The target is the protein archease.

Target sequence: MPYRLLDHTADLAIEVEAEDLEGLFVEAARAMFNEIVGDLGSVRPAEERKFELREDTLEDLLVSWLSELLFLFDVEKMLFSEFEVEIEDGTLRGRARGEKYDRERHELRTGIKSVTYHMLEIRRSEDRYKVTVVFDI

Starting binder sequence: SLEFFQLMRKLVVIFANGGDEEEARRVVREIWRRFGDSITEEDLKKFYRRYEKYLKMDEKEFLEFLERAR

Predicted complex (target, then binder):
């Protein structure tokens, strides 16, 4: 039987690690936006957005966190460069600071369509947390 | 579920960006296909009120769009 090689959208995978869960969530957000804009240094932390999210698992909470940030980029054109996260009892309280996309100062690199659950697992080894996040692009 | 919420927000993104009606209809069909047995009209109204500033239509228009694409 004949077959065809099909084109498909490439995925983007990032791996982050940190000494605590809050740091892991911060580093994941920084990595996501560094792929979106290419140079986080070009994003001024002028406007703040606040988040309160609750999920049953840490993996769901991470997807929810990154998905909220991505949503604000998609509908308000907000690029974020500074992040603060507090996690207690399945509740995340977050802050992100950035500015609206400005084509004179920002060069967008990667269009992220969504945050996926593909092989998503937060691992703890010794004193480190680590996770791989796969984005649909 | 989180997947339902993400699909509904994908619809919001489409409309917020002056979106392609055919793409919006495909998303609505997927929402009905996957979650239609669990969606209530009250759920849809709550969703509309939360995101109305991005949707650029009134509640009646939104609900009618969802039904027509079913």
């Amino acid at each position: 039987m004949p077959y065809r090689l099909l084109d498909h959208t490439a995925d983007l995978a990032i791996e982050v690690e940190a000494e605590d869960l809050e740091g892991l969530f911060v580093e994941a957000a920084r990595a996501m936006f560094n792929e979106i804009v290419g140079d986080l240094g070009s994003v001024r932390p002028a406007e703040e957005r606040k988040f309160e999210l609750r999920e049953d698992t840490l993996e769901d909470l991470l997807v929810s966190w990154l998905s909220e940030l991505l949503f604000l980029f998609d509908v308000e054109k907000m690029l974020f460069s500074e992040f603060e996260v507090e996690i207690e009892d399945g509740t995340l309280r977050g802050r992100a600071r950035g500015e609206k996309y400005d084509r004179e100062r920002h060069e967008l690199r990667t269009g992220i369509k969504s945050v996926t659950y593909h092989m998503l697992e937060i691992r703890r080894s010794e004193d480190r947390y680590k996770v791989t996040v796969v984005f649909d692009i | 579920s989180l997947e339902f919420f993400q699909l509904m927000r994908k619809l919001v993104v489409i409309f917020a960006n002056g979106g392609d009606e055919e793409e919006a209809r495909r998303v609505v069909r997927e929402i009905w296909r996957r979650f239609g047995d669990s969606i209530t009209e009250e759920d849809l109204k709550k969703f509309y009120r939360r995101y109305e500033k991005y949707l650029k239509m009134d509640e009646k228009e939104f609900l009618e769009f969802l039904e027509r694409a079913r």

All structures and effects on binding described here come from computation, and none has been measured.

Trial 1 makes the replacement Val13→Leu in the binder's first helix, and predicted affinity is far lower than for the starting design, the initial reference. Valine rests against the target's Phe71, Asp74 and Val75, whereas leucine loses Phe71. The binder also loses hydrogen bonds from Gln6 to target Ser67 and from Asn17 to the backbone of target Asp74, along with Ala16's contact with target Val75. Despite a new bond from binder Tyr51 to target Glu68, the longer side chain seems to unsettle the helix.

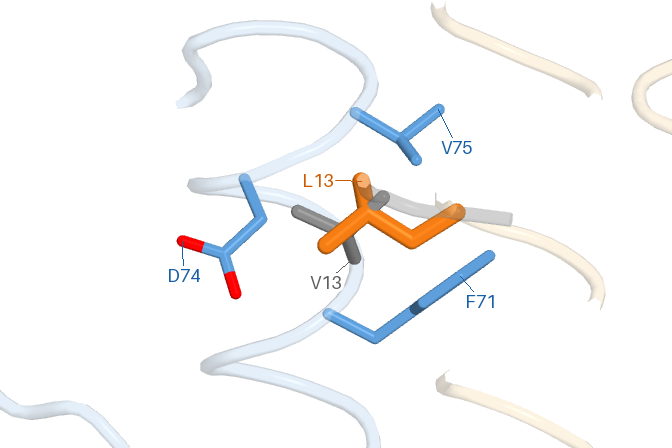
Val13→Leu beside target Phe71, Asp74 and Val75, with the old side chain gray, the new one orange and target residues blue. Each close-up shows one of several predicted models, with close polar atoms joined by dashes; the text follows the consensus of the predictions, so the two can differ.

Trial 2 tries Val13→Glu, and computed binding goes down sharply. Glutamate also loses the target's Phe71, and it brings a negative charge close to target Asp74. The same Tyr51 bond appears and the same Gln6 bond disappears. Charge repulsion probably adds to the cost of a poor fit.

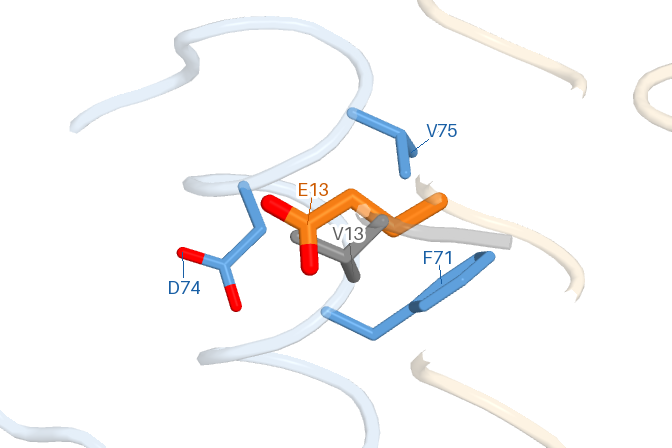
Val13→Glu with target Phe71, Asp74 and Val75.

In trial 3, Arg9→Lys in the first helix ranks about level with the reference, which stays unchanged. Lysine, like arginine, forms a salt bridge with the target's Glu68 and lies against Phe71, so one long, positive side chain apparently substitutes for the other. Binder Gln6 switches its hydrogen bond from target Ser67 to the backbone of target Val115.

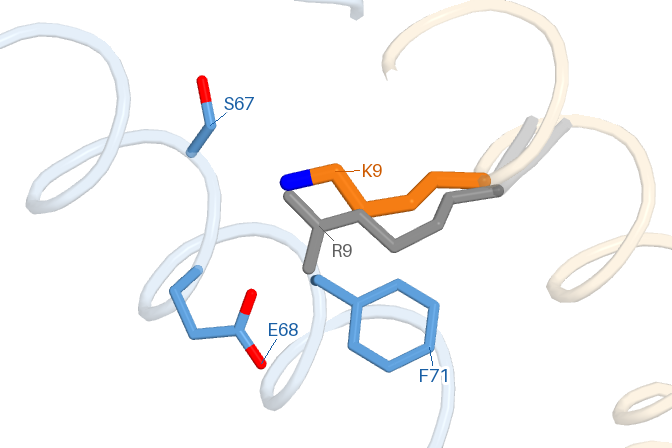
Arg9→Lys near target Ser67, Glu68 and Phe71.

Trial 4 introduces Leu2→Val at the start of the first helix, and the design is predicted to bind better. Leucine touches the target's Val63 and Tyr117; valine keeps both and adds Glu55 and Asp60. Binder Gln6 gains a hydrogen bond to the target's Val115 backbone, and binder Tyr51 gains one to Glu68. The shorter side chain may let this end of the helix settle closer. This design becomes the reference.

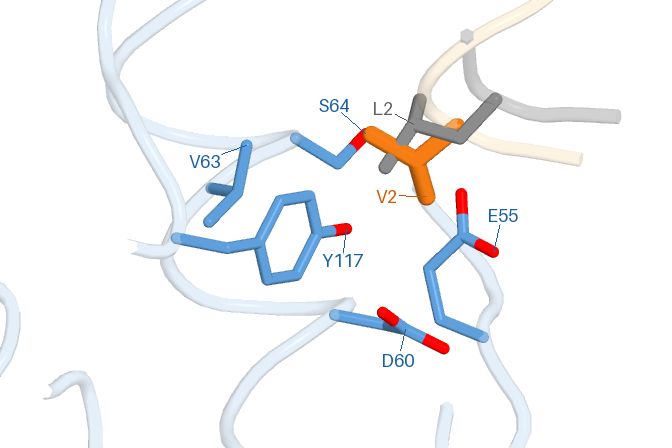
Leu2→Val among target Glu55, Asp60, Val63, Ser64 and Tyr117.

Trial 5 moves to the binder's third helix with Tyr54→Gln, which comes out behind in the prediction. Tyrosine covers the target's Phe71, Val75 and Glu76 and hydrogen-bonds to Glu76. Glutamine keeps only Val75, and binder Tyr51 loses its bond to target Glu68. A flexible amide seems a poor substitute for a broad ring on this partly hydrophobic surface.

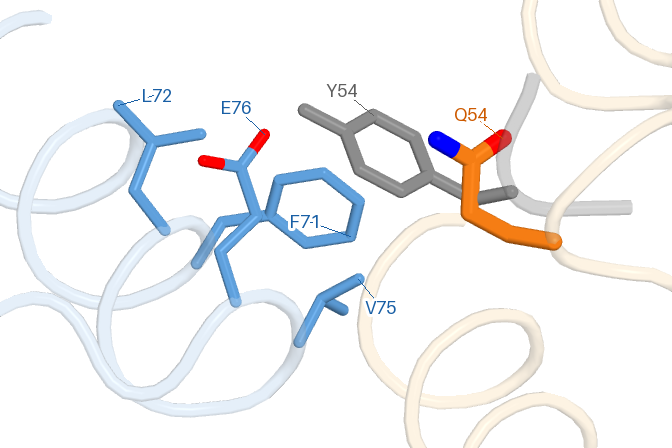
Tyr54→Gln with target Phe71, Leu72, Val75 and Glu76.

With Arg9→Pro in trial 6, the design ranks far lower. Proline still touches the target's Phe71 but cannot form the salt bridge to Glu68. Binder Val2 loses target Val63, and the hydrogen bonds from binder Gln6 and Tyr51 to target Ser67 and Glu68 vanish. Proline lacks the backbone hydrogen that a helix relies on, so distortion may explain the spread of the losses.

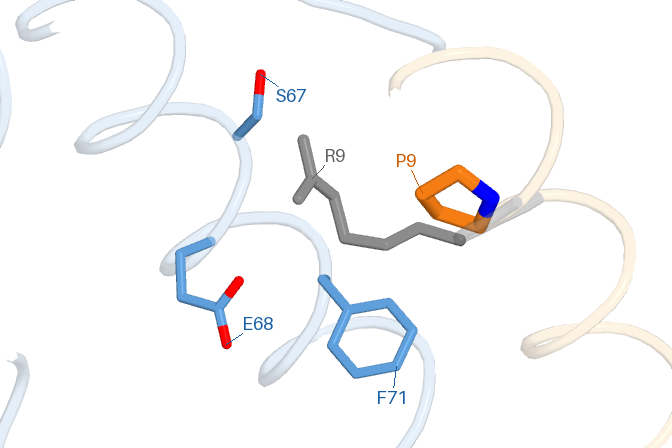
Arg9→Pro near target Ser67, Glu68 and Phe71.

Trial 7 tests Tyr54→Lys, and predicted affinity is lower. Although lysine could in principle pair with the target's Glu76, it touches only Val75. As with glutamine, the Phe71 and Glu76 contacts go, as does binder Tyr51's bond to target Glu68. An opposite charge seems to offer little unless the geometry lets it pair.

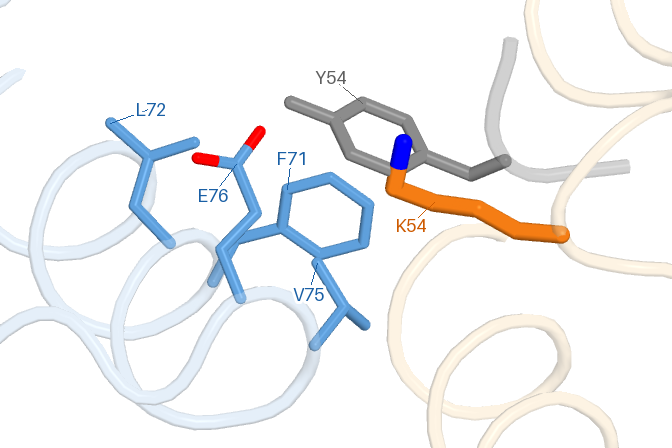
Tyr54→Lys with target Phe71, Leu72, Val75 and Glu76.

In trial 8, Lys53→Ala in the third helix leaves computed binding essentially unchanged, and the reference stands. Lysine forms a salt bridge with the target's Glu76, while alanine has no lasting contact with the target. The bridge apparently contributes little, perhaps because water competes well for both charges.

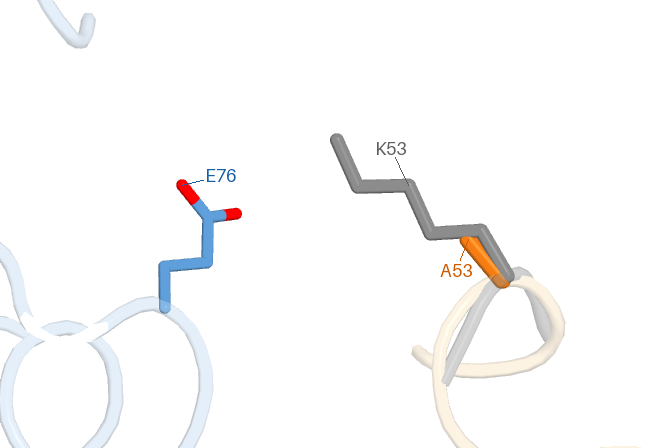
Lys53→Ala opposite target Glu76.

Trial 9 makes Glu3→Ser in the first helix, and the design is predicted to bind worse. Glutamate leans on the target's Tyr117, which serine only grazes. Neighboring binder Val2 also loses target Asp60, Val63 and Tyr117. Glutamate's longer side chain and greater tendency to form a helix may help hold this end in place.

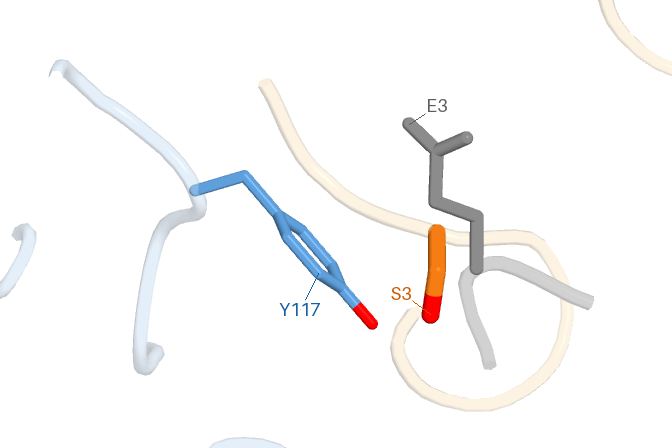
Glu3→Ser beside target Tyr117.

Lys53→Arg, in trial 10, comes out about even in the prediction and is not carried forward. Arginine keeps the positive charge but only brushes the target's Glu76, without lysine's salt bridge. Together with the alanine result, this suggests that the bridge is dispensable.

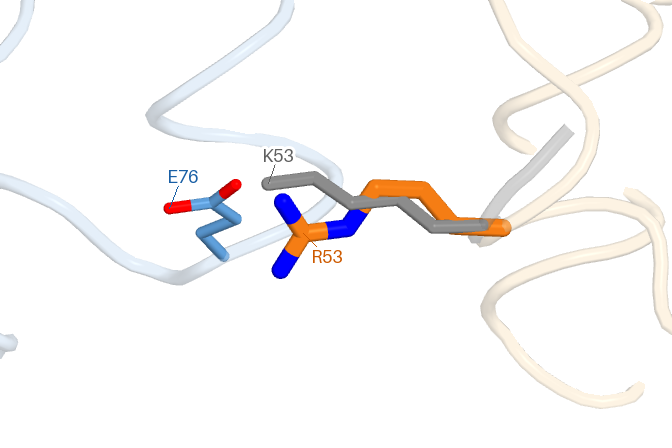
Lys53→Arg opposite target Glu76.

Trial 11 removes a hydroxyl with Tyr54→Phe, and computed binding goes down. The ring still lies against the target's Phe71, Val75 and Glu76, but the hydrogen bond to Glu76 is gone. Since no other contact changes, that bond is the likely reason tyrosine does better.

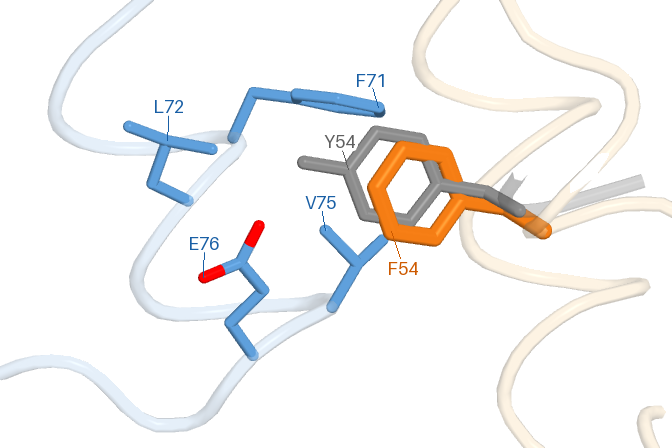
Tyr54→Phe with target Phe71, Leu72, Val75 and Glu76.

For Val13→Phe in trial 12, predicted affinity is much lower. The ring touches the target's Asp74 and Val75 but loses valine's contact with Phe71. Hydrogen bonds from binder Gln6 to target Ser67 and from binder Asn17 to the Asp74 backbone also break. Leucine, glutamate and phenylalanine are all larger than valine and all lose Phe71, which points to limited room here.

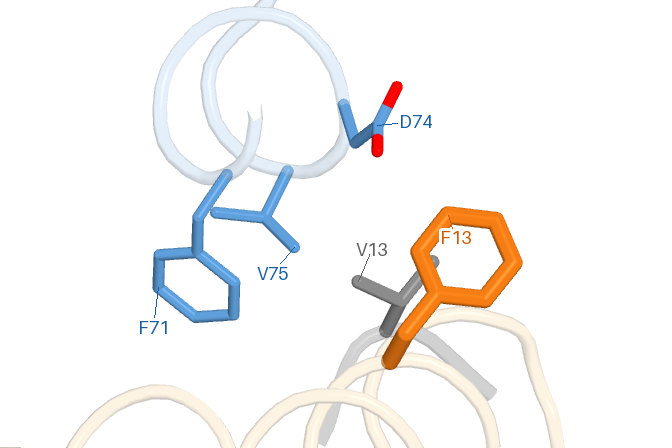
Val13→Phe with target Phe71, Asp74 and Val75.

Trial 13 makes Phe47→Val in the third helix, and the design ranks higher. Neither side chain has a persistent contact with the target, so the contacts do not explain the gain. An effect on how the binder's own helices fit together is possible. Val47 joins Val2 in the new reference.

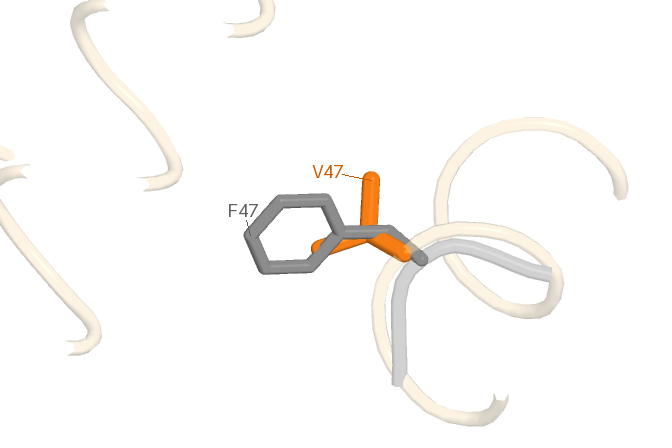
Phe47→Val, with no target residue close enough to be drawn.

In trial 14, Arg9→Asn comes out ahead in the prediction. Asparagine trades the salt bridge with the target's Glu68 for a hydrogen bond and keeps the Phe71 contact. Binder Val2 gains target Ser64 and loses Tyr117, while binder Tyr51 gives up its bond to Glu68. Arginine, lysine and asparagine all engage Glu68, unlike proline, so a polar partner seems to matter more than a charge, and a compact one may fit best. Asn9 is carried into the reference.

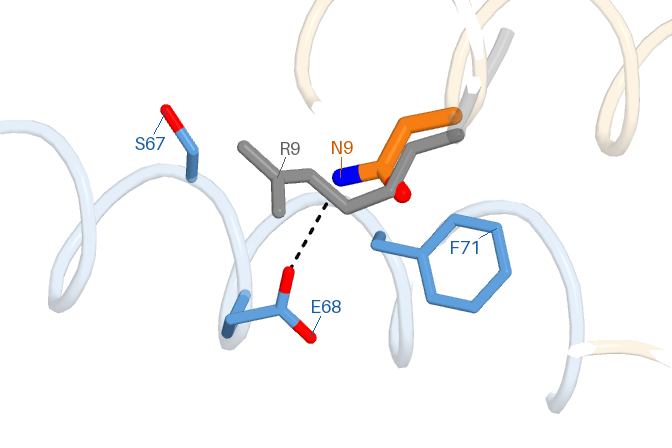
Arg9→Asn near target Ser67, Glu68 and Phe71.

With Glu3→Trp in trial 15, the design is predicted to bind far worse. Glutamate's contact with the target's Tyr117 is lost, and tryptophan finds no stable contact in its place. Serine also weakens this contact, which suggests that it matters, though its loss alone may not account for so large a drop.

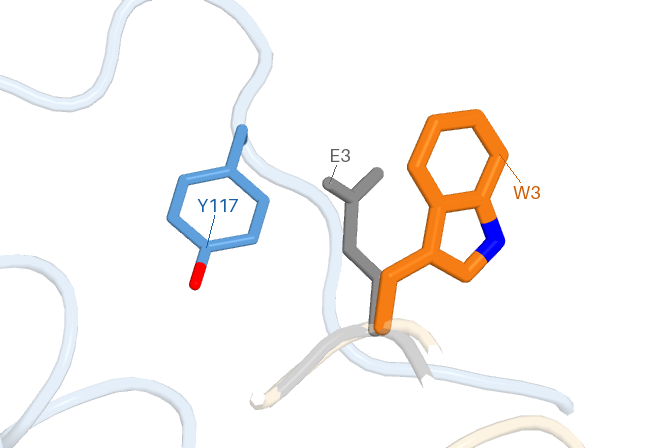
Glu3→Trp beside target Tyr117.

Trial 16 tries Val2→Met, and computed binding goes down steeply. Methionine keeps the target's Glu55, Val63 and Ser64 and exchanges Asp60 for Tyr117. That modest shift does not clearly explain the penalty, but a long, flexible side chain may sit less snugly than valine.

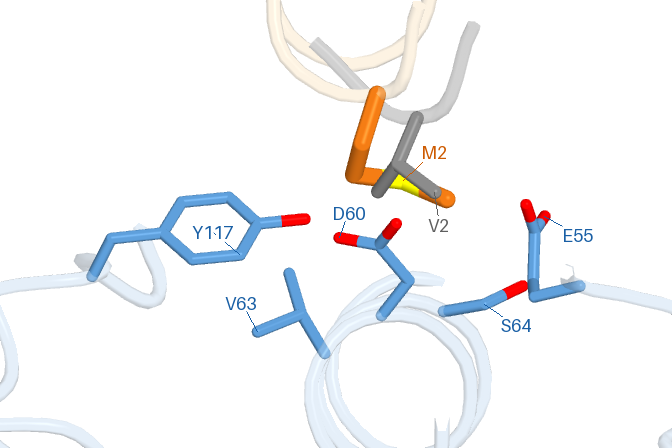
Val2→Met among target Glu55, Asp60, Val63, Ser64 and Tyr117.

Trial 17 restores the starting residue with Val2→Leu, and the design ranks far lower. Leucine keeps the target's Asp60, Val63 and Ser64 and reaches Tyr117, but loses Glu55. With methionine and the earlier comparison against leucine, this suggests that the site prefers a short, branched side chain.

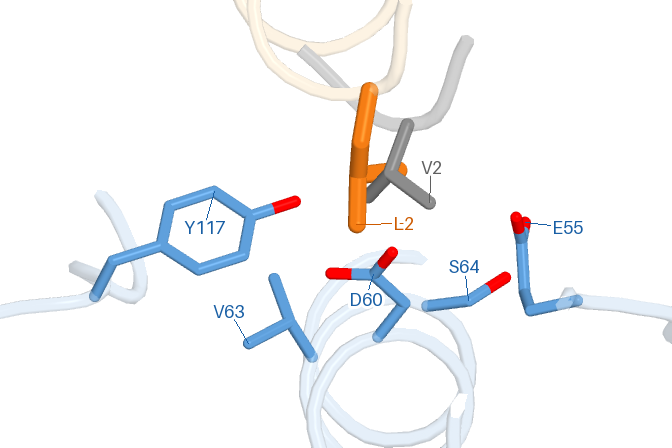
Val2→Leu among target Glu55, Asp60, Val63, Ser64 and Tyr117.

The best design overall is the reference from trial 14, which carries Leu2→Val, Arg9→Asn and Phe47→Val. It is predicted to bind far better than the starting design, and its interface is modelled with confidence.

Final binder sequence: SVEFFQLMNKLVVIFANGGDEEEARRVVREIWRRFGDSITEEDLKKVYRRYEKYLKMDEKEFLEFLERAR

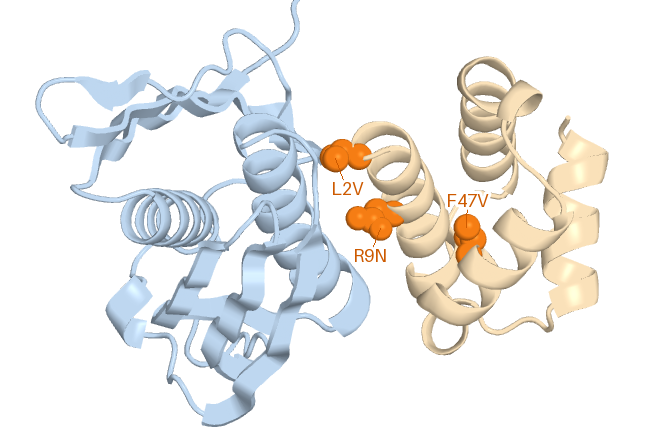
The whole final complex, with the target pale blue, the binder pale orange and the side chains that differ from the start as orange spheres.

Against archease, the predictions favor a binder whose first helix presents compact side chains: valine at position 2 against target Glu55, Asp60, Val63 and Ser64, and valine at position 13 against Phe71, Asp74 and Val75. Position 9 does best with asparagine, which bonds to target Glu68 and touches Phe71, and position 3 with glutamate against target Tyr117. In the third helix, position 54 favors tyrosine, with its ring on target Phe71 and Val75 and its hydroxyl bonded to Glu76. Position 53 tolerates losing its salt bridge, and valine is preferred to phenylalanine at 47 for reasons that remain unclear.

The modelled interface also includes positions not varied here. Binder Val12 and Tyr51 cover target Phe71, Ala16 meets Val75, and Arg50 pairs with Glu68. Binder Gln6 hydrogen-bonds to target Ser67 and the Val115 backbone, and Asn17 to Lys77 and the Asp74 backbone. The predictions argue against larger side chains at binder positions 2 and 13, a negative charge beside target Asp74, proline at 9, serine or tryptophan at 3, and giving up the ring or hydroxyl of Tyr54.